# Mutating a minibinder against alanine acetyltransferase

The starting design is an 83-residue minibinder that lays its first two helices against alanine acetyltransferase from Rhodospirillales.

Target sequence, possibly a single domain of the protein: MLLEGSCACGAVTFTVETPAPYPYCRCYCPDCRKTTGSGGFASWMVANADSLQVTGDDQLAKYHGECPDGHETPGARHFCRKCGSHLWFFDPRWPDDLHPFASAIDTPLPLPPKYVEYNLAHIAPWVPRPEAGPAHELCDGSYTVGMKEWHRRNGLAED

Starting design: GSSPKARRRVDDVLDFLKYAGEDETNEKIANFFRMVLKYAKDLKELEGEEKELFKELLQDLLEDVKDNEELKEYIEEVKKEFQ

Structure prediction before any mutation:
């Protein structure tokens, strides 16, 4: 499925393909909380990195944050340098995967059948902690289940 | 010159070389070497300071993993490509 996204000011727009357009991941780490400026978490999904098409590349900037466990990584949050909108995360250690932020996607997105809520050890005290349930998988630390496995677990796998 | 997409891929290679820790797993280093080989043509088009940075950082990584038996074939392929 082709998704369309943009920054708030319109200087950067992009398209990307995803096998299933579900924003299932919620990351509560300090970098995600601070870069989004609200809500206490970032919501994102997985897409095919090679399908990414961008207009306004010269307005992109990158931020290499640290994971909550203090690990510096080659991964970077890409954002519009004019308005600050965060658009996607890419980590060259997993070069096939792009992680668009759901907040940047203009294509109407469905509710995911299930959420993964992770880095909850770093949740800010003013953010209500999610409760475990059939639609919520809770992780205090990192989440390492890849896109293909997530689709398989949720009955979304394709041939 | 490289397309904007190719430029982003080259920057991704440089990001790995600049920011990867000394304790990255063999799987992640293998993924990286596959990316280097996939975009070898674009990496060879680097000029000036970026070319010298890429050469230096790639050689540093190859030296760091030179005795790693699990990465041996990747190390050999990358050396052959970028002699």
């Amino acid at each position: 499925m082709l998704l369309e996204g943009s920054c708030a000011c319109g200087a950067v727009t992009f398209t990307v393909e995803t096998p299933a357009p579900y924003p299932y991941c919620r990351c509560y780490c300090p970098d995600c909380r601070k870069t989004t400026g609200s809500g206490g978490f970032a919501s994102w999904m997985v897409a095919n990195a090679d399908s990414l098409q961008v207009t306004g590349d010269d307005q992109l900037a990158k931020y290499h944050g640290e994971c909550p466990d203090g690990h510096e990584t080659p991964g970077a949050r890409h954002f519009c340098r004019k308005c600050g909108s965060h658009l996607w995360f890419f980590d060259p250690r997993w070069p096939d995967d792009l992680h668009p932020f759901a907040s940047a996607i203009d294509t109407p997105l469905p509710l995911p059948p299930k959420y993964v809520e992770y880095n909850l050890a770093h949740i800010a005290p003013w953010v209500p902690r999610p409760e475990a349930g059939p639609a919520h998988e809770l992780c205090d630390g990192s989440y390492t289940v890849g896109m293909k496995e997530w689709h398989r677990r949720n009955g979304l796998a394709e041939d | 010159g490289s397309s904007p997409k190719a430029r982003r891929r080259v920057d991704d290679v440089l990001d790995f070389l600049k920011y990867a820790g000394e304790d990255e797993t063999n799987e992640k280093i293998a993924n990286f070497f596959r990316m280097v080989l996939k975009y070898a043509k674009d990496l060879k088009e680097l000029e000036g300071e970026e070319k010298e940075l890429f050469k230096e950082l790639l050689q540093d990584l190859l030296e760091d993993v030179k005795d790693n038996e699990e990465l041996k074939e990747y190390i050999e392929e990358v050396k052959k490509e970028f002699q």

Binder helix 1 runs from target D57 past the strand residues V54, F90 and K62 to the loop residues H64, T73 and P74. Helix 2 lies along the target's P92–P95 loop and reaches target D50.

All structures and binding effects here are computed predictions, not experimental findings. Each mutant is made from the best design so far and compared with it, and its mutations are dropped unless stated otherwise.

## R to M at position 8, N to Y at position 31

Binder R8 rests on target V54 and forms a salt bridge with D57. Binder N31 hydrogen-bonds to the backbone of target R93 and touches P95. The mutant's predicted grip is far looser than before, and it has no reliable placement on the target. Losing either polar contact could be responsible.

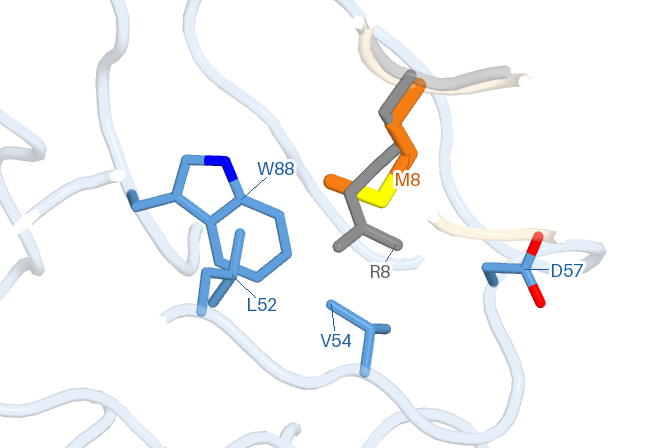
R to M at position 8, with the old side chain gray, the new one orange, and target L52, V54, D57 and W88 blue. The close-ups each come from a single predicted structure, whose polar contacts are dashed; some don't hold up in repeat predictions, and the text doesn't count them.

## D to E at position 15, M to R at position 35

Binder D15 pairs with target K62 and touches H64, while binder M35 lies against target P92. The mutations make predicted binding much weaker, leaving the pose uncertain. Glutamate keeps the negative charge, so placing arginine against a nonpolar proline may be the larger problem.

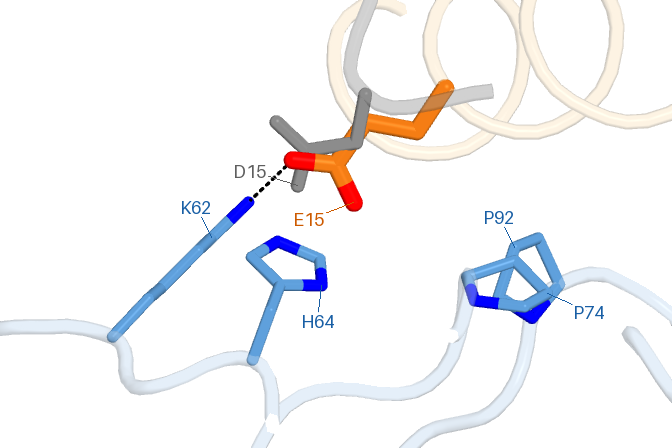
D to E at position 15, beside target K62, H64, P74 and P92.

## D to E at position 11, D to S at position 15

On helix 1, D11 only grazes target K62, the salt-bridge partner of binder D15. This mutant is predicted to be a weaker binder. E11 takes over the bridge, S15 barely reaches the target, and binder R9 gains a hydrogen bond to the backbone of target A49. The relocated bridge apparently cannot replace an acid that also touches target H64.

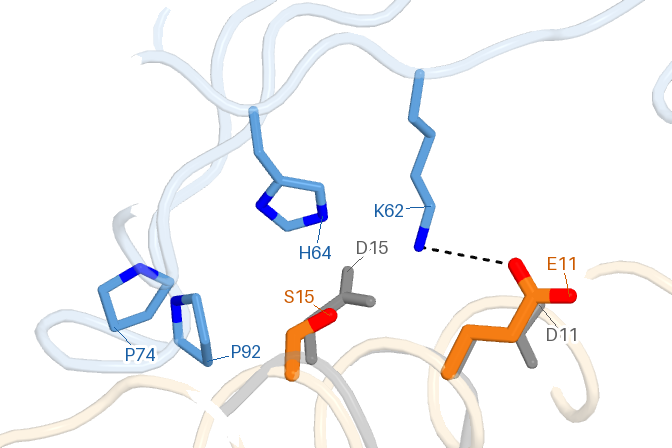
D to E at position 11 and D to S at position 15, with target K62, H64, P74 and P92.

## Y to K at position 19, M to D at position 35

Binder Y19 covers target H64, T73 and P74, and binder M35 meets target P92. Introducing these mutations is expected to lower binding sharply. No dependable pose emerges, plausibly because both put charges where uncharged side chains had packed.

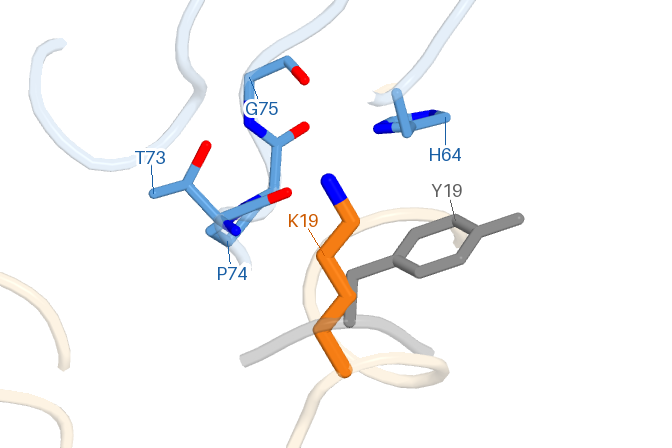
Y to K at position 19, laid onto the earlier design's pose, with target H64, T73, P74 and G75.

## D to G at position 15, N to R at position 31

Binder D15 holds target K62, and binder N31 holds the backbone of target R93. With these mutations in place, the binder is predicted to fall far short of the best design so far. Its placement is unresolved. Glycine removes the acid and may loosen helix 1, while arginine is probably too long to copy asparagine's hydrogen bond.

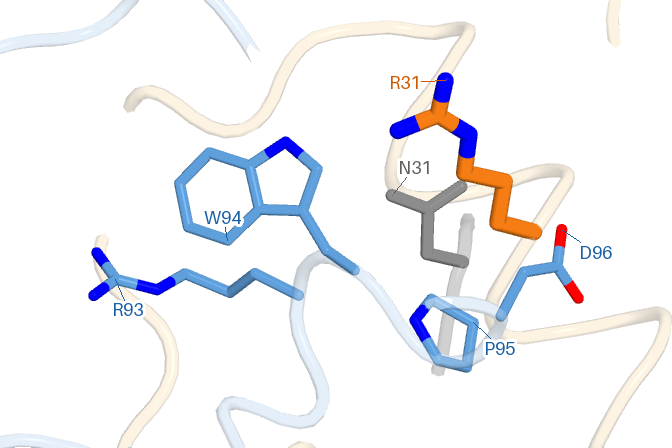
N to R at position 31, near target R93, W94, P95 and D96.

## R to W at position 8, D to I at position 12

On helix 1, R8 contacts target V54 and D57, and binder D12 sits on target F90. The mutant's modelled grip is much looser, with no trustworthy pose. Tryptophan adds bulk and cannot form the salt bridge to D57, but its effect cannot be separated from the isoleucine's.

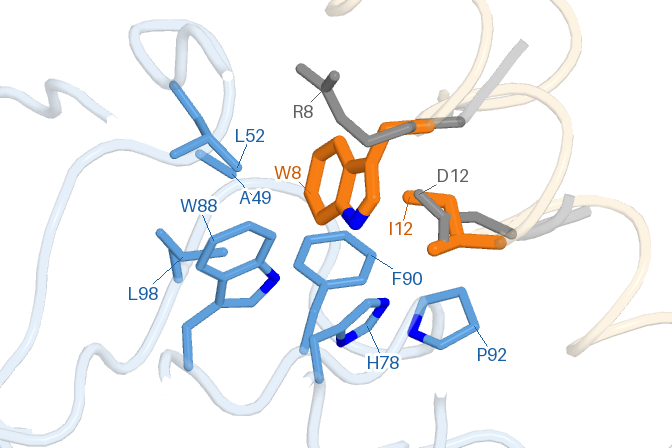
R to W at position 8 and D to I at position 12, among target residues including L52, W88, F90 and P92.

## D to Y at position 15, F to Y at position 16

Binder D15 pairs with target K62, and binder F16 presses against target P92 and R93. The tyrosines make computed binding far weaker, and the contacts cannot be assigned. Losing the charge opposite K62 is a likely cost, and the added hydroxyl at position 16 may be another.

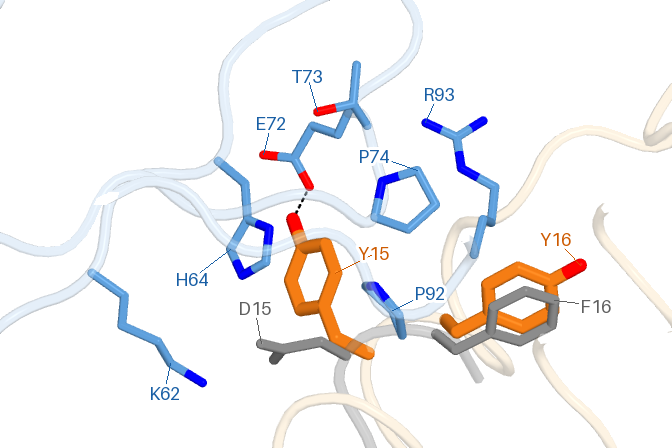
D to Y at position 15 and F to Y at position 16, with target residues including K62, H64, P92 and R93.

## A to S at position 20, K to Y at position 38

A20, in the binder loop after helix 1, brushes target P74. K38, on helix 2, forms a salt bridge with target D50. This mutant is predicted to be a much weaker binder, with no settled pose. The lost charge pair seems the simplest explanation, though serine may contribute.

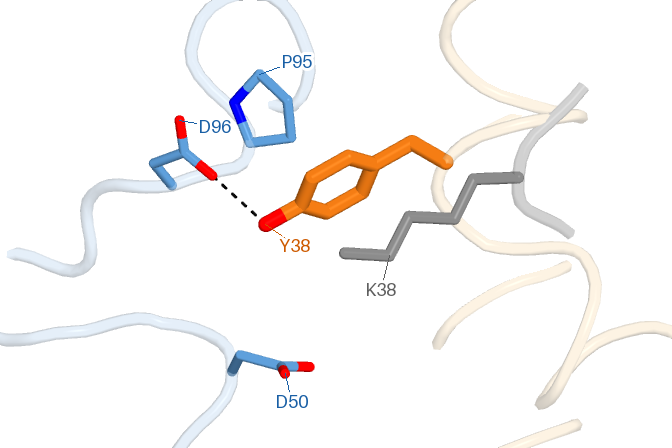
K to Y at position 38, near target D50, P95 and D96.

## K to T at position 5, K to L at position 38

Both binder lysines engage target D50: K5 bonds to its backbone and K38 pairs with its side chain. Introducing these mutations is expected to lower binding. T5 only skims target L52 and Q53, and L38 has no lasting contact. Binder R9 picks up target D50 and the P95 backbone, and binder R34 pairs with target D96, apparently without making up for the lysines.

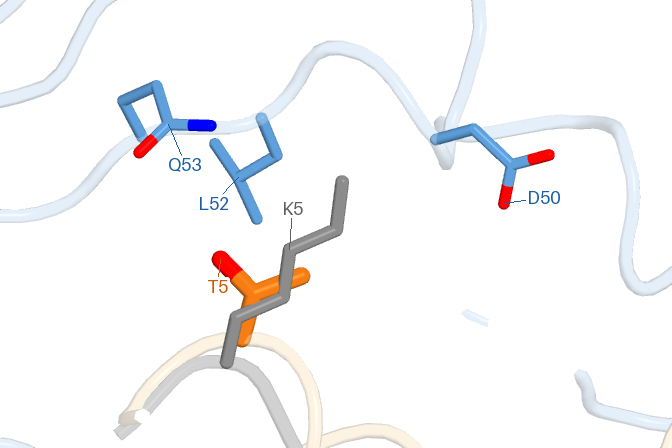
K to T at position 5, beside target D50, L52 and Q53.

## K to Y at position 28, M to I at position 35

On helix 2, K28 lies against target R93 and W94, bringing positive charges together, and binder M35 touches target P92. With these mutations in place, the binder is predicted to roughly match the best design so far. Y28 keeps the packing without the repulsion, and I35 shifts to target P95. Binder R9 and R34 again pair with target D50 and D96. The contacts do not explain the lack of a gain.

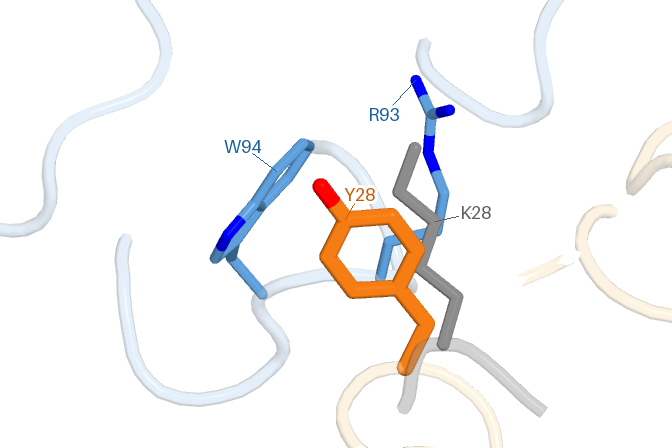
K to Y at position 28, against target R93 and W94.

## D to A at position 12, M to Y at position 35

Binder D12 rests on target F90, and binder M35 on target P92. The mutant's predicted grip is tighter than before. A12 still touches F90, and Y35 now spans target F90 and P95. Removing a charge and adding a ring plausibly both suit this nonpolar patch, though neither is tested alone. Both mutations are carried forward.

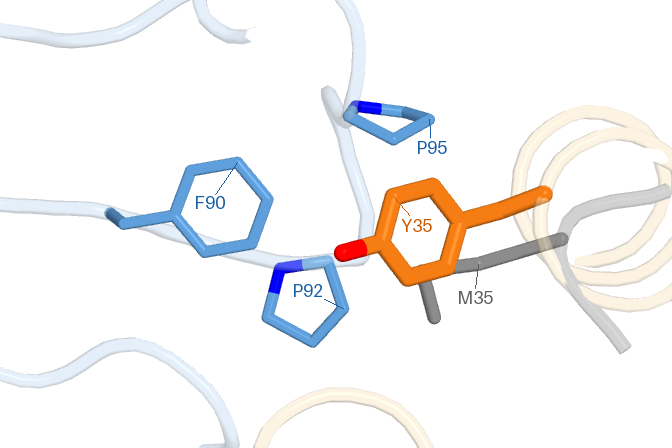
M to Y at position 35, with target F90, P92 and P95.

## K to L at position 5, F to H at position 32

Binder K5 hydrogen-bonds to the backbone of target D50, while F32 on helix 2 scarcely reaches target P92. The mutations make predicted binding much weaker, and the pose becomes unreliable. Leucine cannot supply that hydrogen bond, and histidine may disturb the binder's own packing.

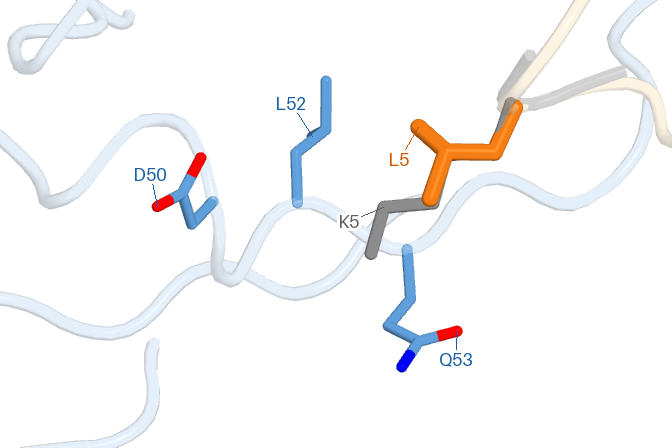
K to L at position 5, laid onto the earlier design's pose, with target D50, L52 and Q53.

## A to W at position 20, E to Q at position 24

In the binder loop, A20 grazes target P74 and E24 forms a salt bridge with target R93. This mutant is predicted to be a far weaker binder. W20 finds no stable contact, and Q24 holds R93 by a hydrogen bond alone. The loop seems to give up a useful charge while gaining unproductive bulk.

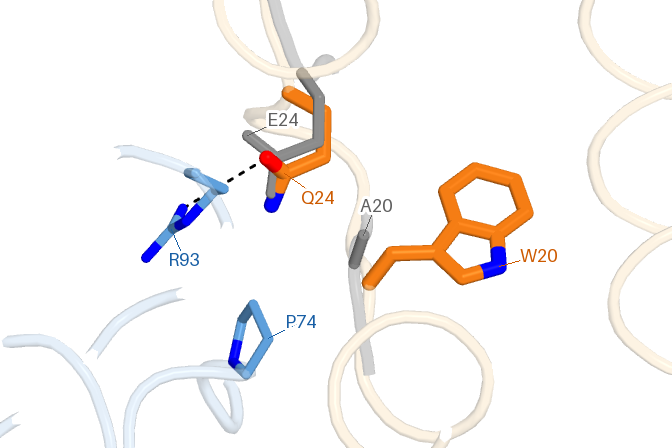
A to W at position 20 and E to Q at position 24, with target P74 and R93.

## D to E at position 15, K to S at position 28

Binder D15 pairs with target K62 and now also hydrogen-bonds to H64. Binder K28 lies on target R93 and W94. Introducing these mutations is expected to lower binding. E15 keeps the aspartate's contacts, but S28 hardly reaches R93. Binder R8 also leaves target V54, and binder N31 loses its backbone bond. Serine may be too short, or the longer acid may shift the binder.

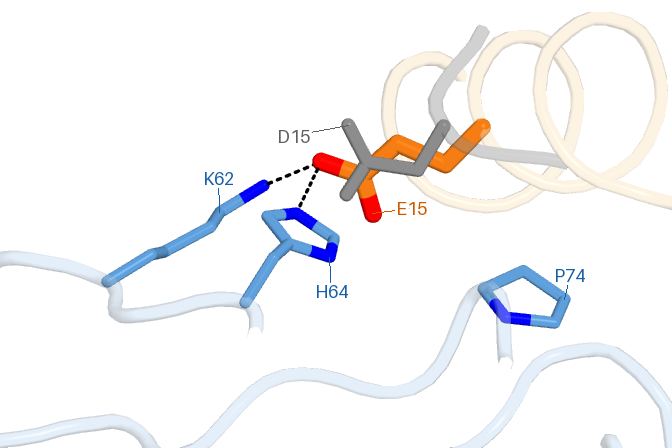
D to E at position 15, beside target K62, H64 and P74.

## Y to F at position 19, K to Q at position 28

Binder Y19 covers target H64, E72, T73 and P74, and binder K28 touches target W94 and the like-charged R93. With these mutations in place, the binder is predicted to outbind the best design so far. Both new residues retain the packing, and binder E24 settles against R93, although binder D23 approaches the like-charged target D69. Relieving repulsion at R93 may help, but tyrosine at 28 did that without a net gain, so dropping the hydroxyl at 19 may matter too. Both mutations are carried forward.

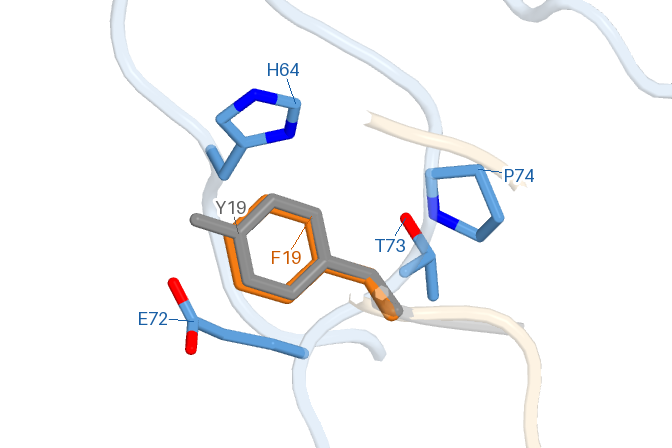
Y to F at position 19, against target H64, E72, T73 and P74.

## S to L at position 2, L to F at position 14

Neither S2, near the binder's N terminus, nor L14 on helix 1 makes a lasting target contact. The mutant's computed grip is tighter than before. The new residues also stay off the target, so direct contacts do not explain the gain. Binder D23 is no longer close to target D69, which might reflect an indirect effect. Both mutations are carried forward.

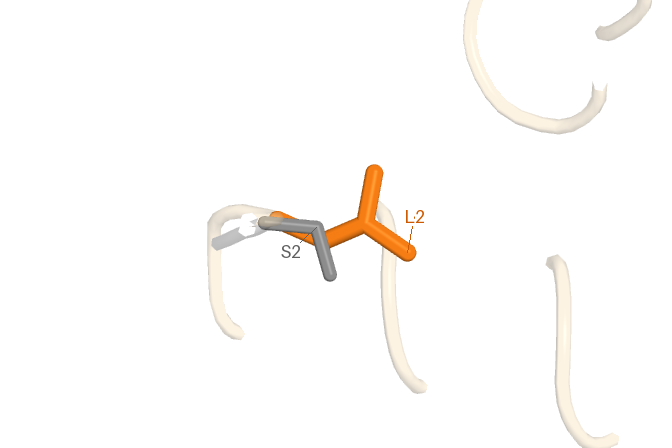
S to L at position 2, with no target residue near enough to draw.

## F to Y at position 16, N to D at position 31

Binder F16 rests on target P92 and R93, and binder N31 bonds to the R93 backbone and touches target P95. The mutations make predicted binding weaker. Both positions keep their packing, but the hydrogen bond disappears and binder Q28 leaves target R93 and W94. Aspartate's inability to donate a hydrogen bond is a likely cause, though the hydroxyl of Y16 may share the blame.

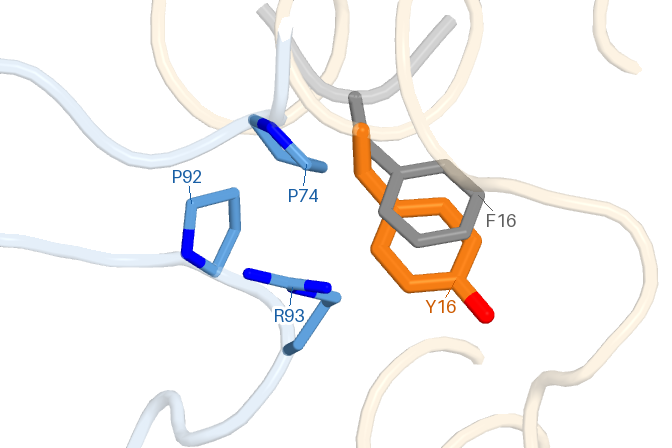
F to Y at position 16, near target P74, P92 and R93.

## A to G at position 6, V to Q at position 65

Binder A6 on helix 1 and V65 on helix 3 have no persistent contact with the target. This mutant is predicted to be about as effective a binder as the best design so far. G6 and Q65 also stay out of the interface, which probably explains the tolerance.

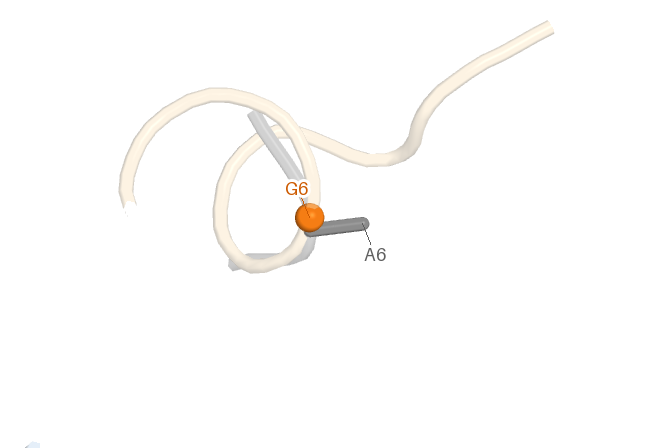
A to G at position 6, with no target residue near enough to draw.

## The final design and what the target wants

The best design overall carries S to L at position 2, D to A at 12, L to F at 14, Y to F at 19, K to Q at 28 and M to Y at 35. It is predicted to bind far better than the starting design, with a confidently modelled interface.

Final design: GLSPKARRRVDAVFDFLKFAGEDETNEQIANFFRYVLKYAKDLKELEGEEKELFKELLQDLLEDVKDNEELKEYIEEVKKEFQ

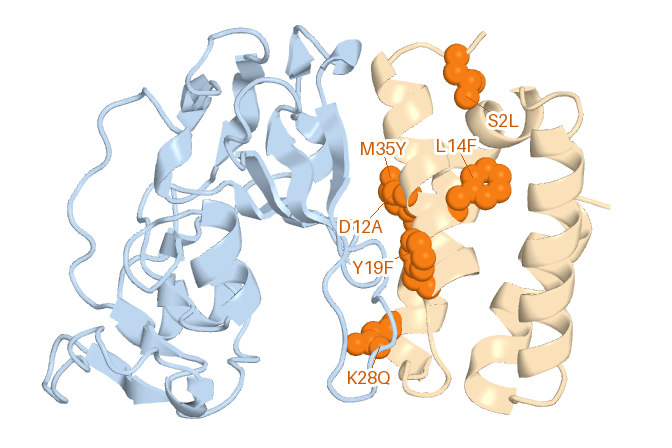
The whole final complex, with the target pale blue, the binder pale orange, and side chains that differ from the start as orange spheres.

The predictions favor an uncharged, largely aromatic center. Binder A12, F16 and Y35 cover the target's F90, P92 and P95, while binder F19 lies over target H64 and E72–P74. At binder position 28, they favor a neutral side chain long enough to reach target R93 and W94.

Around this center, they favor complementary charges: binder R8 with target D57, binder D15 with target K62, binder E24 with target R93, and binder K38 with target D50. Binder N31 adds a hydrogen bond to the target's R93 backbone, and binder Y39 bonds to target D50.

The predictions disfavor removing those charges, replacing binder K5 or N31, or putting a charge at binder position 19 or 35. Every mutant changes two residues, so each single-position preference remains an inference.